How does a small helical protein take hold of a surface that is acidic in one place, greasy in another, and made in good part of loops? That is the problem posed by our target, the effector-associated constant component EACC1 from Luteipulveratus sp. YIM 133132. We are looking at model-based predictions throughout, for structures and outcomes alike, and none has been checked by experiment.

The target sequence, possibly one domain of the protein: MEPTPIQLTIVPGSNRYDEDDERWYGQVAGLRTELASQVGLAPPSPGPPGTKGLLDETIVALGTSGAITATVEIVRMFLARDRTRTVDLVWTDAQGQERRFHATADNASDDTLTPVVESIAKQVASS

The starting minibinder, 64 residues long: MTEETARAYYDYSVRATRRYMAEVLKEPKTPKSARRYKRGLAELKLADKIYEIQLELAKRQAAA

This is the structural model for those sequences.
């Protein structure tokens, strides 16, 4: 049987730049490009039209340990480069509840992010 | 990654971005709406780039 890989939604945010600032969406494009290259992107889940932060939304599939590791490293490095950056990690748990984790430079250590992302991936495998 | 998933992401990205830009054109002409439209143009270029990256990833994974 093939397990269904969990999808993790990654939503970068900025305390410094508006979403229409070229410097900001350039940083978002860099994050998305690295995720596409090392993890692979999935179509965004349904939601409001892309007139606000939806253009920033990125969805990855966490079907392998390599995908988990790459996702954690890419997000951690993104947050480490600028204290004004944030990332929301959003997923649906095994009970169908939407869960969220707000990551910042202060709490984005490898020791913090890796267990969170692994816990997310394991929730699908145990069902 | 599959070629089907890469194409689906590309198609969605382009359609979502075009819809975003159409809505921006309905806004009053301001410096902010101009920047929002310019972001839309950048997002279309990014969609092309992401598609090429994901096609390459799909080919590597199929060959493995």
């Amino acid at each position: 049987m093939e397990p269904t890989p969990i999808q993790l939604t990654i939503v970068p945010g900025s305390n410094r730049y508006d979403e229409d600032d070229e410097r900001w969406y350039g940083q978002v494009a860099g994050l998305r490009t690295e995720l596409a290259s090392q993890v692979g992107l999935a179509p965004p889940s349904p939601g409001p039209p892309g007139t606000k932060g939806l253009l920033d939304e990125t969805i990855v599939a966490l079907g392998t340990s390599g995908a988990i590791t790459a996702t954690v490293e890419i997000v951690r490095m993104f947050l480490a480069r600028d204290r004004t950056r944030t990332v929301d990690l959003v997923w649906t748990d095994a009970q169908g509840q939407e869960r969220r984790f707000h990551a910042t430079a202060d709490n984005a250590s490898d020791d913090t992010l890796t267990p969170v992302v692994e816990s997310i991936a394991k929730q699908v495998a145990s069902s | 990654m599959t070629e089907e998933t890469a194409r689906a992401y590309y198609d969605y990205s382009v359609r979502a971005t075009r819809r975003y830009m159409a809505e921006v054109l309905k806004e009053p002409k301001t410096p902010k709406s101009a920047r929002r439209y310019k972001r839309g143009l950048a997002e279309l270029k990014l969609a092309d780039k992401i598609y090429e990256i994901q096609l390459e990833l799909a080919k590597r994974q199929a060959a493995a």

The target offers an acidic loop around Asp20, a helix running through Tyr25, Arg32 and Ala36, a stretch from Gly40 to Pro44, and a loop carrying Leu55 and Asp56. The binder lays its second helix along the target's helix and acidic loop, while its first helix reaches the prolines and Leu55. A script chooses the substitutions, and we compare each mutant with the parent sequence, meaning the best design so far.

We begin with Y20I, which is predicted to bind worse. The binder's Tyr20 rests against the target's Leu55, and isoleucine reaches both Leu55 and Leu54. The extra neighbor does not explain a loss, though a flat ring may cover this loop better than a short, branched chain.

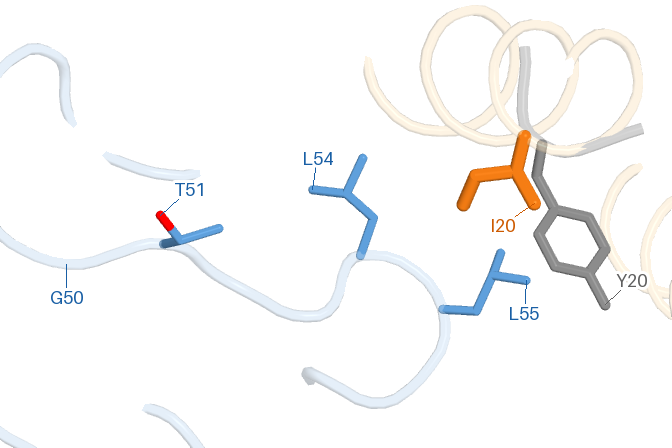
Y20I beside the target's Leu54 and Leu55, with the old side chain gray, the new one orange and target residues blue. Only one of the repeated predictions is pictured each time, with dashes for its possible hydrogen bonds; the text counts only contacts that most of the models share.

With Y12W+Q54N, the modelled interface deteriorates. Tryptophan extends the binder's contact from the target's Pro44 to Pro43 and Leu54. Asparagine, shorter than glutamine, only grazes the target's Ala36 and Leu41 and gives up the hydrogen bond to the Leu41 backbone, while the binder's Met1 leaves Gly40. The shortening is a plausible cause, but we cannot separate the substitutions.

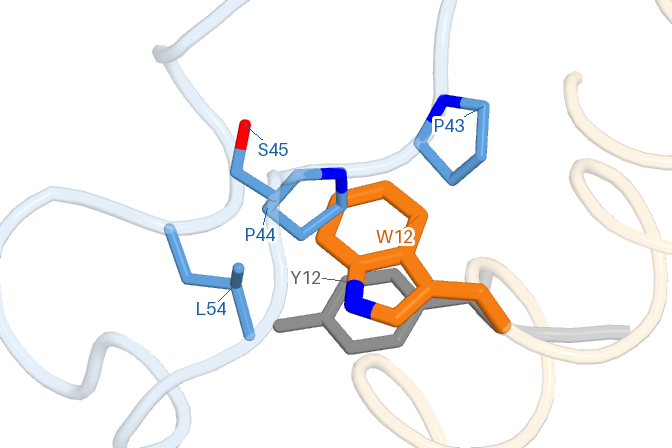
Y12W with the target's Pro43, Pro44 and Leu54.

Next is A16R, and computed binding goes up. Alanine has no steady partner here, whereas arginine lies against the target's Leu55 and hydrogen-bonds to the backbone of Leu54, Leu55 and Glu57. The binder's Lys32 also gains a salt bridge to Asp18. A guanidinium group can donate to several carbonyls at once, which apparently outweighs sitting near the target's positive Arg32. A16R joins the parent sequence.

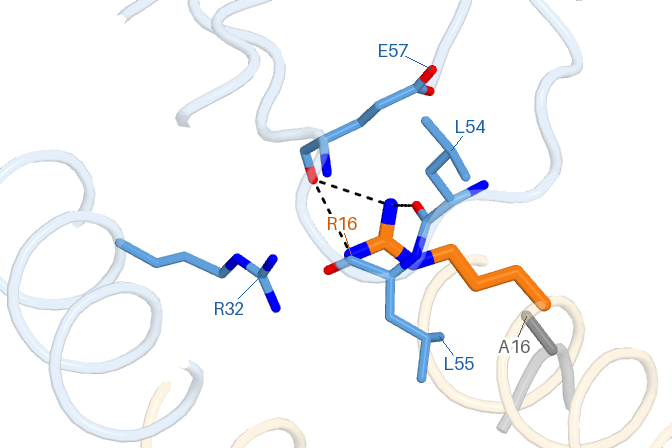
A16R among the target's Arg32, Leu54, Leu55 and Glu57.

R16Q+R39M is expected to be a weaker binder. Glutamine trades the binder's Arg16 contacts for a backbone hydrogen bond to the target's Gly50. Methionine touches the target's Asp20 and Tyr25, but cannot reproduce the binder's Arg39 salt bridge to Asp56 or its hydrogen bond to the Glu19 backbone. Either loss could be responsible.

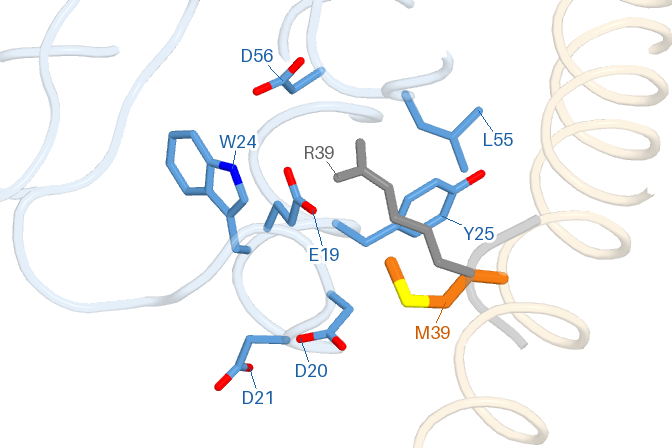
R39M with the target's Glu19, Asp20, Tyr25, Leu55 and Asp56.

R16K+R39W gives a predicted loss. Lysine keeps the charge at binder position 16 yet finds no lasting partner. Tryptophan lies against the target's Asp20, Asp21 and Leu55 without the Asp56 salt bridge, and the binder's Lys32 loses its bridges to Asp18 and Asp20. Charge alone seems insufficient at position 16, although the accompanying tryptophan clouds that reading.

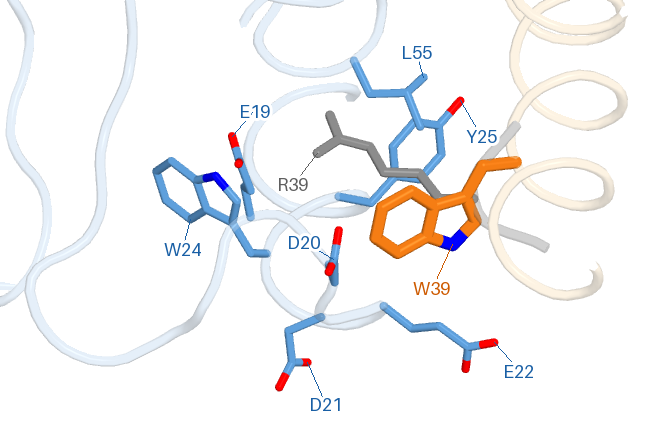
R39W with the target's Asp20, Asp21, Tyr25 and Leu55.

For R36Q, computed binding is about the same, and the parent sequence stays. The binder's Arg36 forms a salt bridge with the target's Glu19 and touches Asp20, while glutamine merely brushes both. Perhaps water competes well for this pair of charges, leaving the bridge worth little.

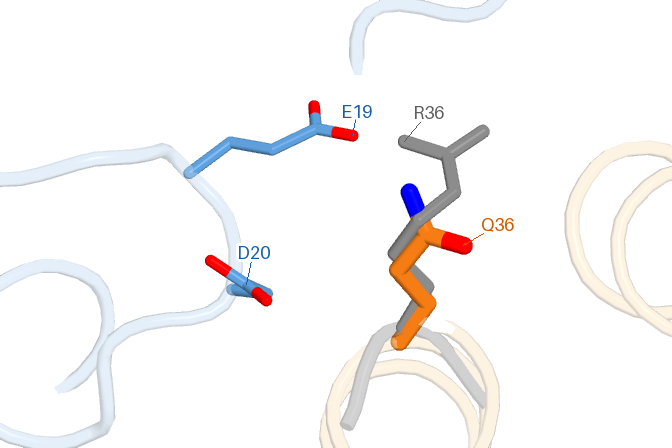
R36Q beside the target's Glu19 and Asp20.

A8Y+Q54M leaves the modelled interface about as good as before, and is not kept. Tyrosine turns a glancing contact with the target's Pro43 into a firm one. Methionine still reaches the target's Ala36 and Leu41, without glutamine's hydrogen bond. Both substitutions may be neutral, or a gain may cancel a loss.

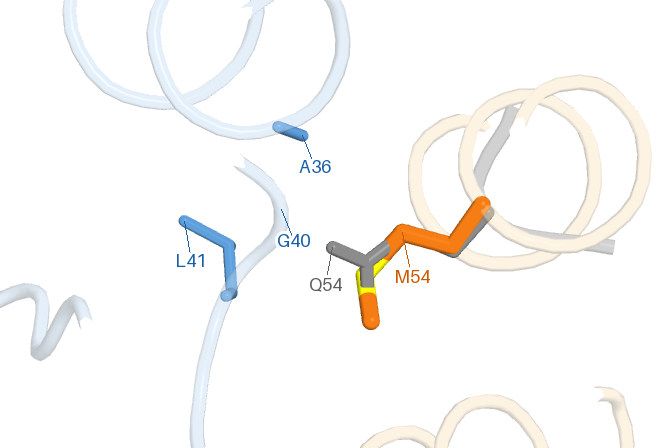
Q54M with the target's Ala36, Gly40 and Leu41.

Now take E43F, which is predicted to bind better. The binder's Glu43 touches the target's Leu55 and forms a salt bridge with Arg32. Phenylalanine surrenders that bridge and nestles among Tyr25, Val28, Arg32 and Leu55. The binder's Thr17 now meets Leu55 and its Arg39 bridges to Glu19, although its Arg16 loses the hydrogen bond to Leu55. The likely lesson is that this patch is mostly nonpolar, so filling it pays more than pairing with its charge. We carry E43F forward.

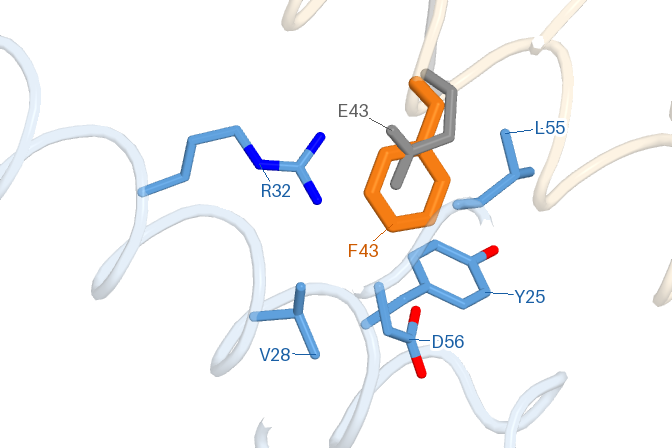
E43F among the target's Tyr25, Val28, Arg32 and Leu55.

K38P brings a large predicted loss. The binder's Lys38 hardly reaches the target's Tyr25, and proline has no steady contact, so little changes directly. But proline lacks the amide hydrogen that a helix needs, and probably distorts this one. Consistent with that, the binder's Arg36 and Arg39 lose their bridges to Glu19, and Arg39 leaves Tyr25.

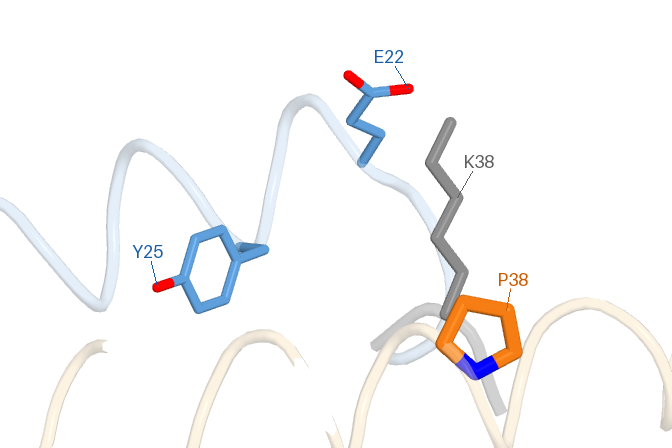
K38P near the target's Glu22 and Tyr25.

With T5E+Y9W, the modelled interface improves. Binder position 5 goes from skimming the target's Leu41 to having no steady partner. Tryptophan covers the same target residues as tyrosine, namely Leu41, Ala42 and Pro43. The binder's Arg16 regains its hydrogen bond to Leu55, and its Ile50 reaches Leu41, while its Ile53 slips off Ala36. A broader ring may cover the patch better, but neither substitution is tested alone. Both enter the parent sequence.

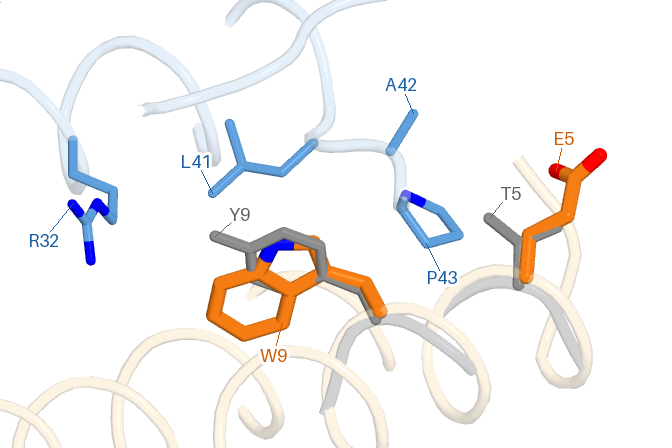
Y9W and T5E with the target's Leu41, Ala42 and Pro43.

W9N is expected to be a much weaker binder. Asparagine still touches the target's Pro43 and makes hydrogen bonds to the backbone of Leu41 and Ala42, while the binder's Arg16 loses its bond to Leu55. The new bonds apparently cannot replace the nonpolar surface of a ring, which tyrosine and tryptophan both supply.

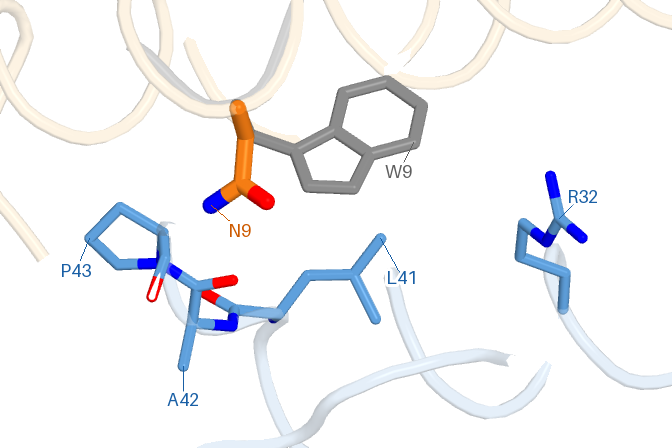
W9N beside the target's Leu41, Ala42 and Pro43.

Y20W+L57I is predicted to bind worse. Binder position 20 still meets the target's Leu55, and position 57 still meets Ser37. Salt bridges to the target's Asp20 shift from the binder's Arg35 to its Arg36 and Arg39, and its Arg16 loses the bond to Leu55. These contacts offer no clear explanation.

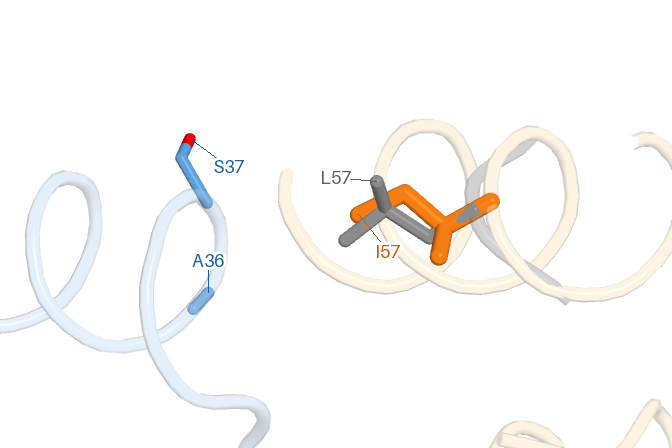
L57I with the target's Ala36 and Ser37.

For R39F, computed binding goes down sharply. The binder's Arg39 spans two target loops, bridging Glu19 and Asp56 while lying against Tyr25 and Leu55. Phenylalanine instead sits by the acidic Asp20, Asp21 and Glu22, with no charge to offer them. The binder's Arg16 also loses its hold on Leu55 and Glu57. This single substitution suggests that the methionine and tryptophan we saw here were liabilities too.

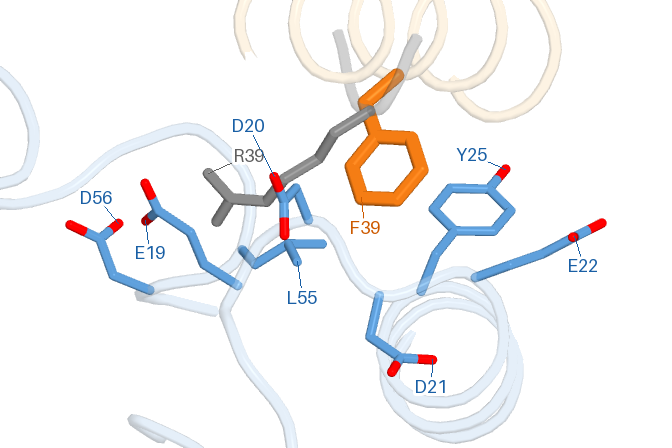
R39F with the target's Glu19, Asp20, Asp21, Glu22 and Asp56.

With Q54T+L57I, the modelled interface deteriorates badly. Threonine loses the target's Ala36 and the backbone hydrogen bond, and scarcely reaches Leu41. Isoleucine only skims Ala36 and Ser37. Blame is uncertain, but a pattern emerges at binder position 54, where mutants with short asparagine or threonine fall back and the one with long methionine holds level. Reach may matter more than the hydrogen bond.

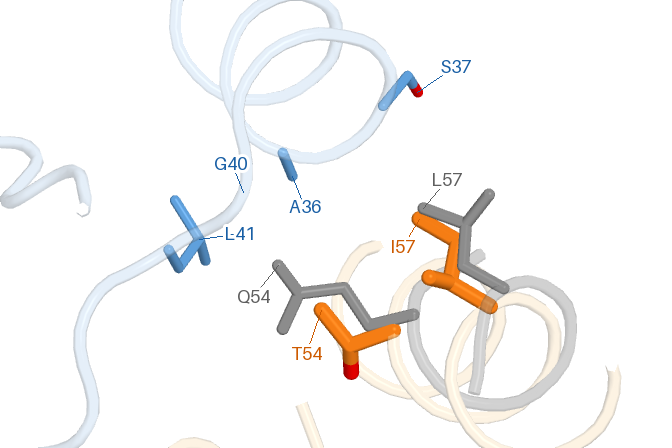
Q54T and L57I with the target's Ala36, Ser37, Gly40 and Leu41.

M1L+R16K gives a large predicted loss. In the parent sequence, the binder's Met1 touches the target's Gly40 and its Arg16 grips the Leu55 loop. The mutant cannot be placed on the target with confidence, so we have no new contacts to interpret. Lysine's poorer capacity for hydrogen bonding is a reasonable suspect, though M1L may contribute.

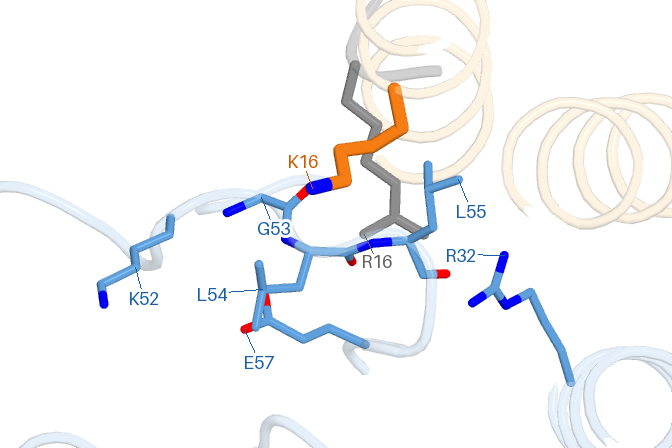
R16K, laid onto the earlier design's pose, with the target's Arg32, Leu54, Leu55 and Glu57.

K32A+I53V is predicted to bind far worse. Alanine removes the binder's salt bridges to the target's Asp18 and Asp20. Valine sits more snugly against Ala36 and Ser37 than isoleucine does, yet the binder's Arg16 loses its contacts with Leu55 and Glu57. The missing charge is the likelier cause, although it is not isolated.

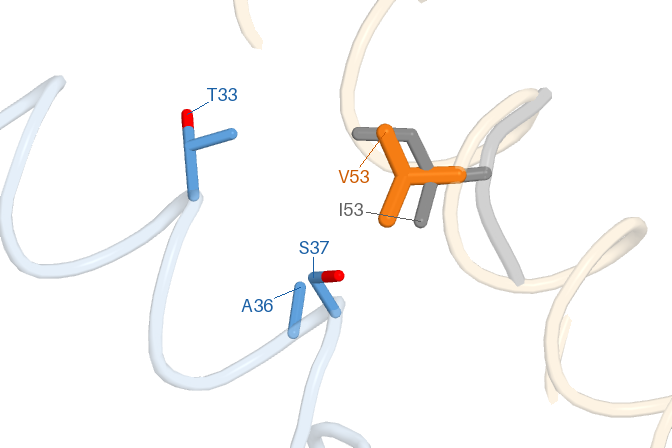
I53V with the target's Thr33, Ala36 and Ser37.

With A42G, computed binding goes down. The binder's Ala42 sets its methyl group against the target's Tyr25, whereas glycine offers a hydrogen bond through its backbone instead. The lost nonpolar contact, and glycine's tendency to loosen a helix, could each account for this.

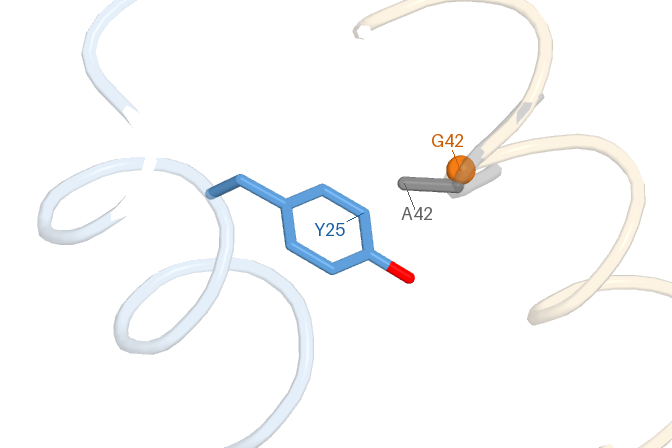
A42G beside the target's Tyr25.

R35E is expected to be a far weaker binder. The binder's Arg35 lies against the target's Asp20 and forms a salt bridge with it, while glutamate makes only faint contact. The binder's Arg39 also loses its bridge to Glu19, and its Arg16 loses bonds to Leu55 and Glu57. A negative charge facing an acidic loop probably causes repulsion that unsettles the wider interface.

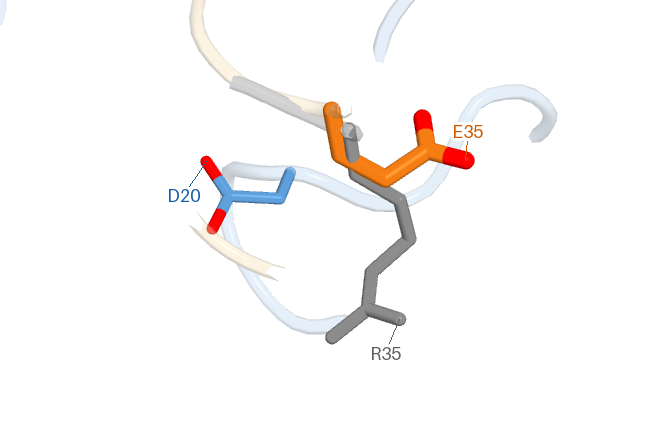
R35E beside the target's Asp20.

The best design, then, carries T5E+Y9W+A16R+E43F. It is predicted to bind far better than the starting design, with a confidently modelled interface.

Its sequence: MTEEEARAWYDYSVRRTRRYMAEVLKEPKTPKSARRYKRGLAFLKLADKIYEIQLELAKRQAAA

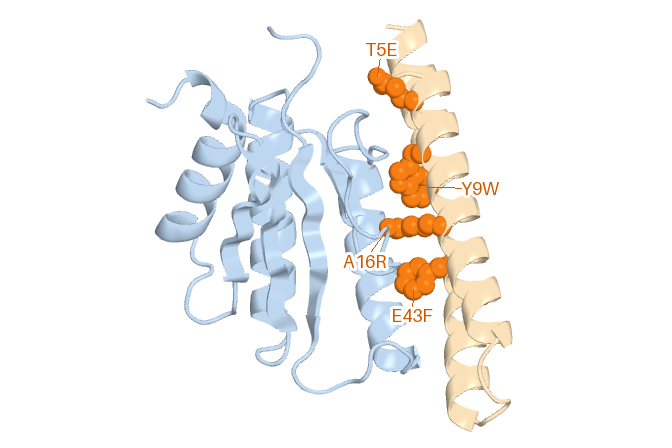
The whole final complex, with the target pale blue, the binder pale orange and side chains that differ from the start as orange spheres.

So what does this target want? Facing its acidic loop, the predictions favor positive side chains, most clearly the binder's Arg35 and Arg39 and probably Lys32, while Arg36 can give way to glutamine. Against the backbone of the target's Leu55 loop, they favor arginine at binder position 16.

On the nonpolar patches, they favor aromatic rings: the binder's Phe43 among the target's Tyr25, Val28, Arg32 and Leu55, its Trp9 over Leu41 to Pro43, and its Tyr20 against Leu55. Alanine suits binder position 42, and a long side chain seems to suit position 54. The binder's Leu46 and Ile50 line the target's helix, but remain untested.

The predictions argue against putting an acid or an aromatic ring in place of the binder's Arg35 or Arg39 respectively, and against proline or glycine in the middle of its second helix. They also warn against trading a well-seated nonpolar group for hydrogen bonds, as at binder positions 9 and 42.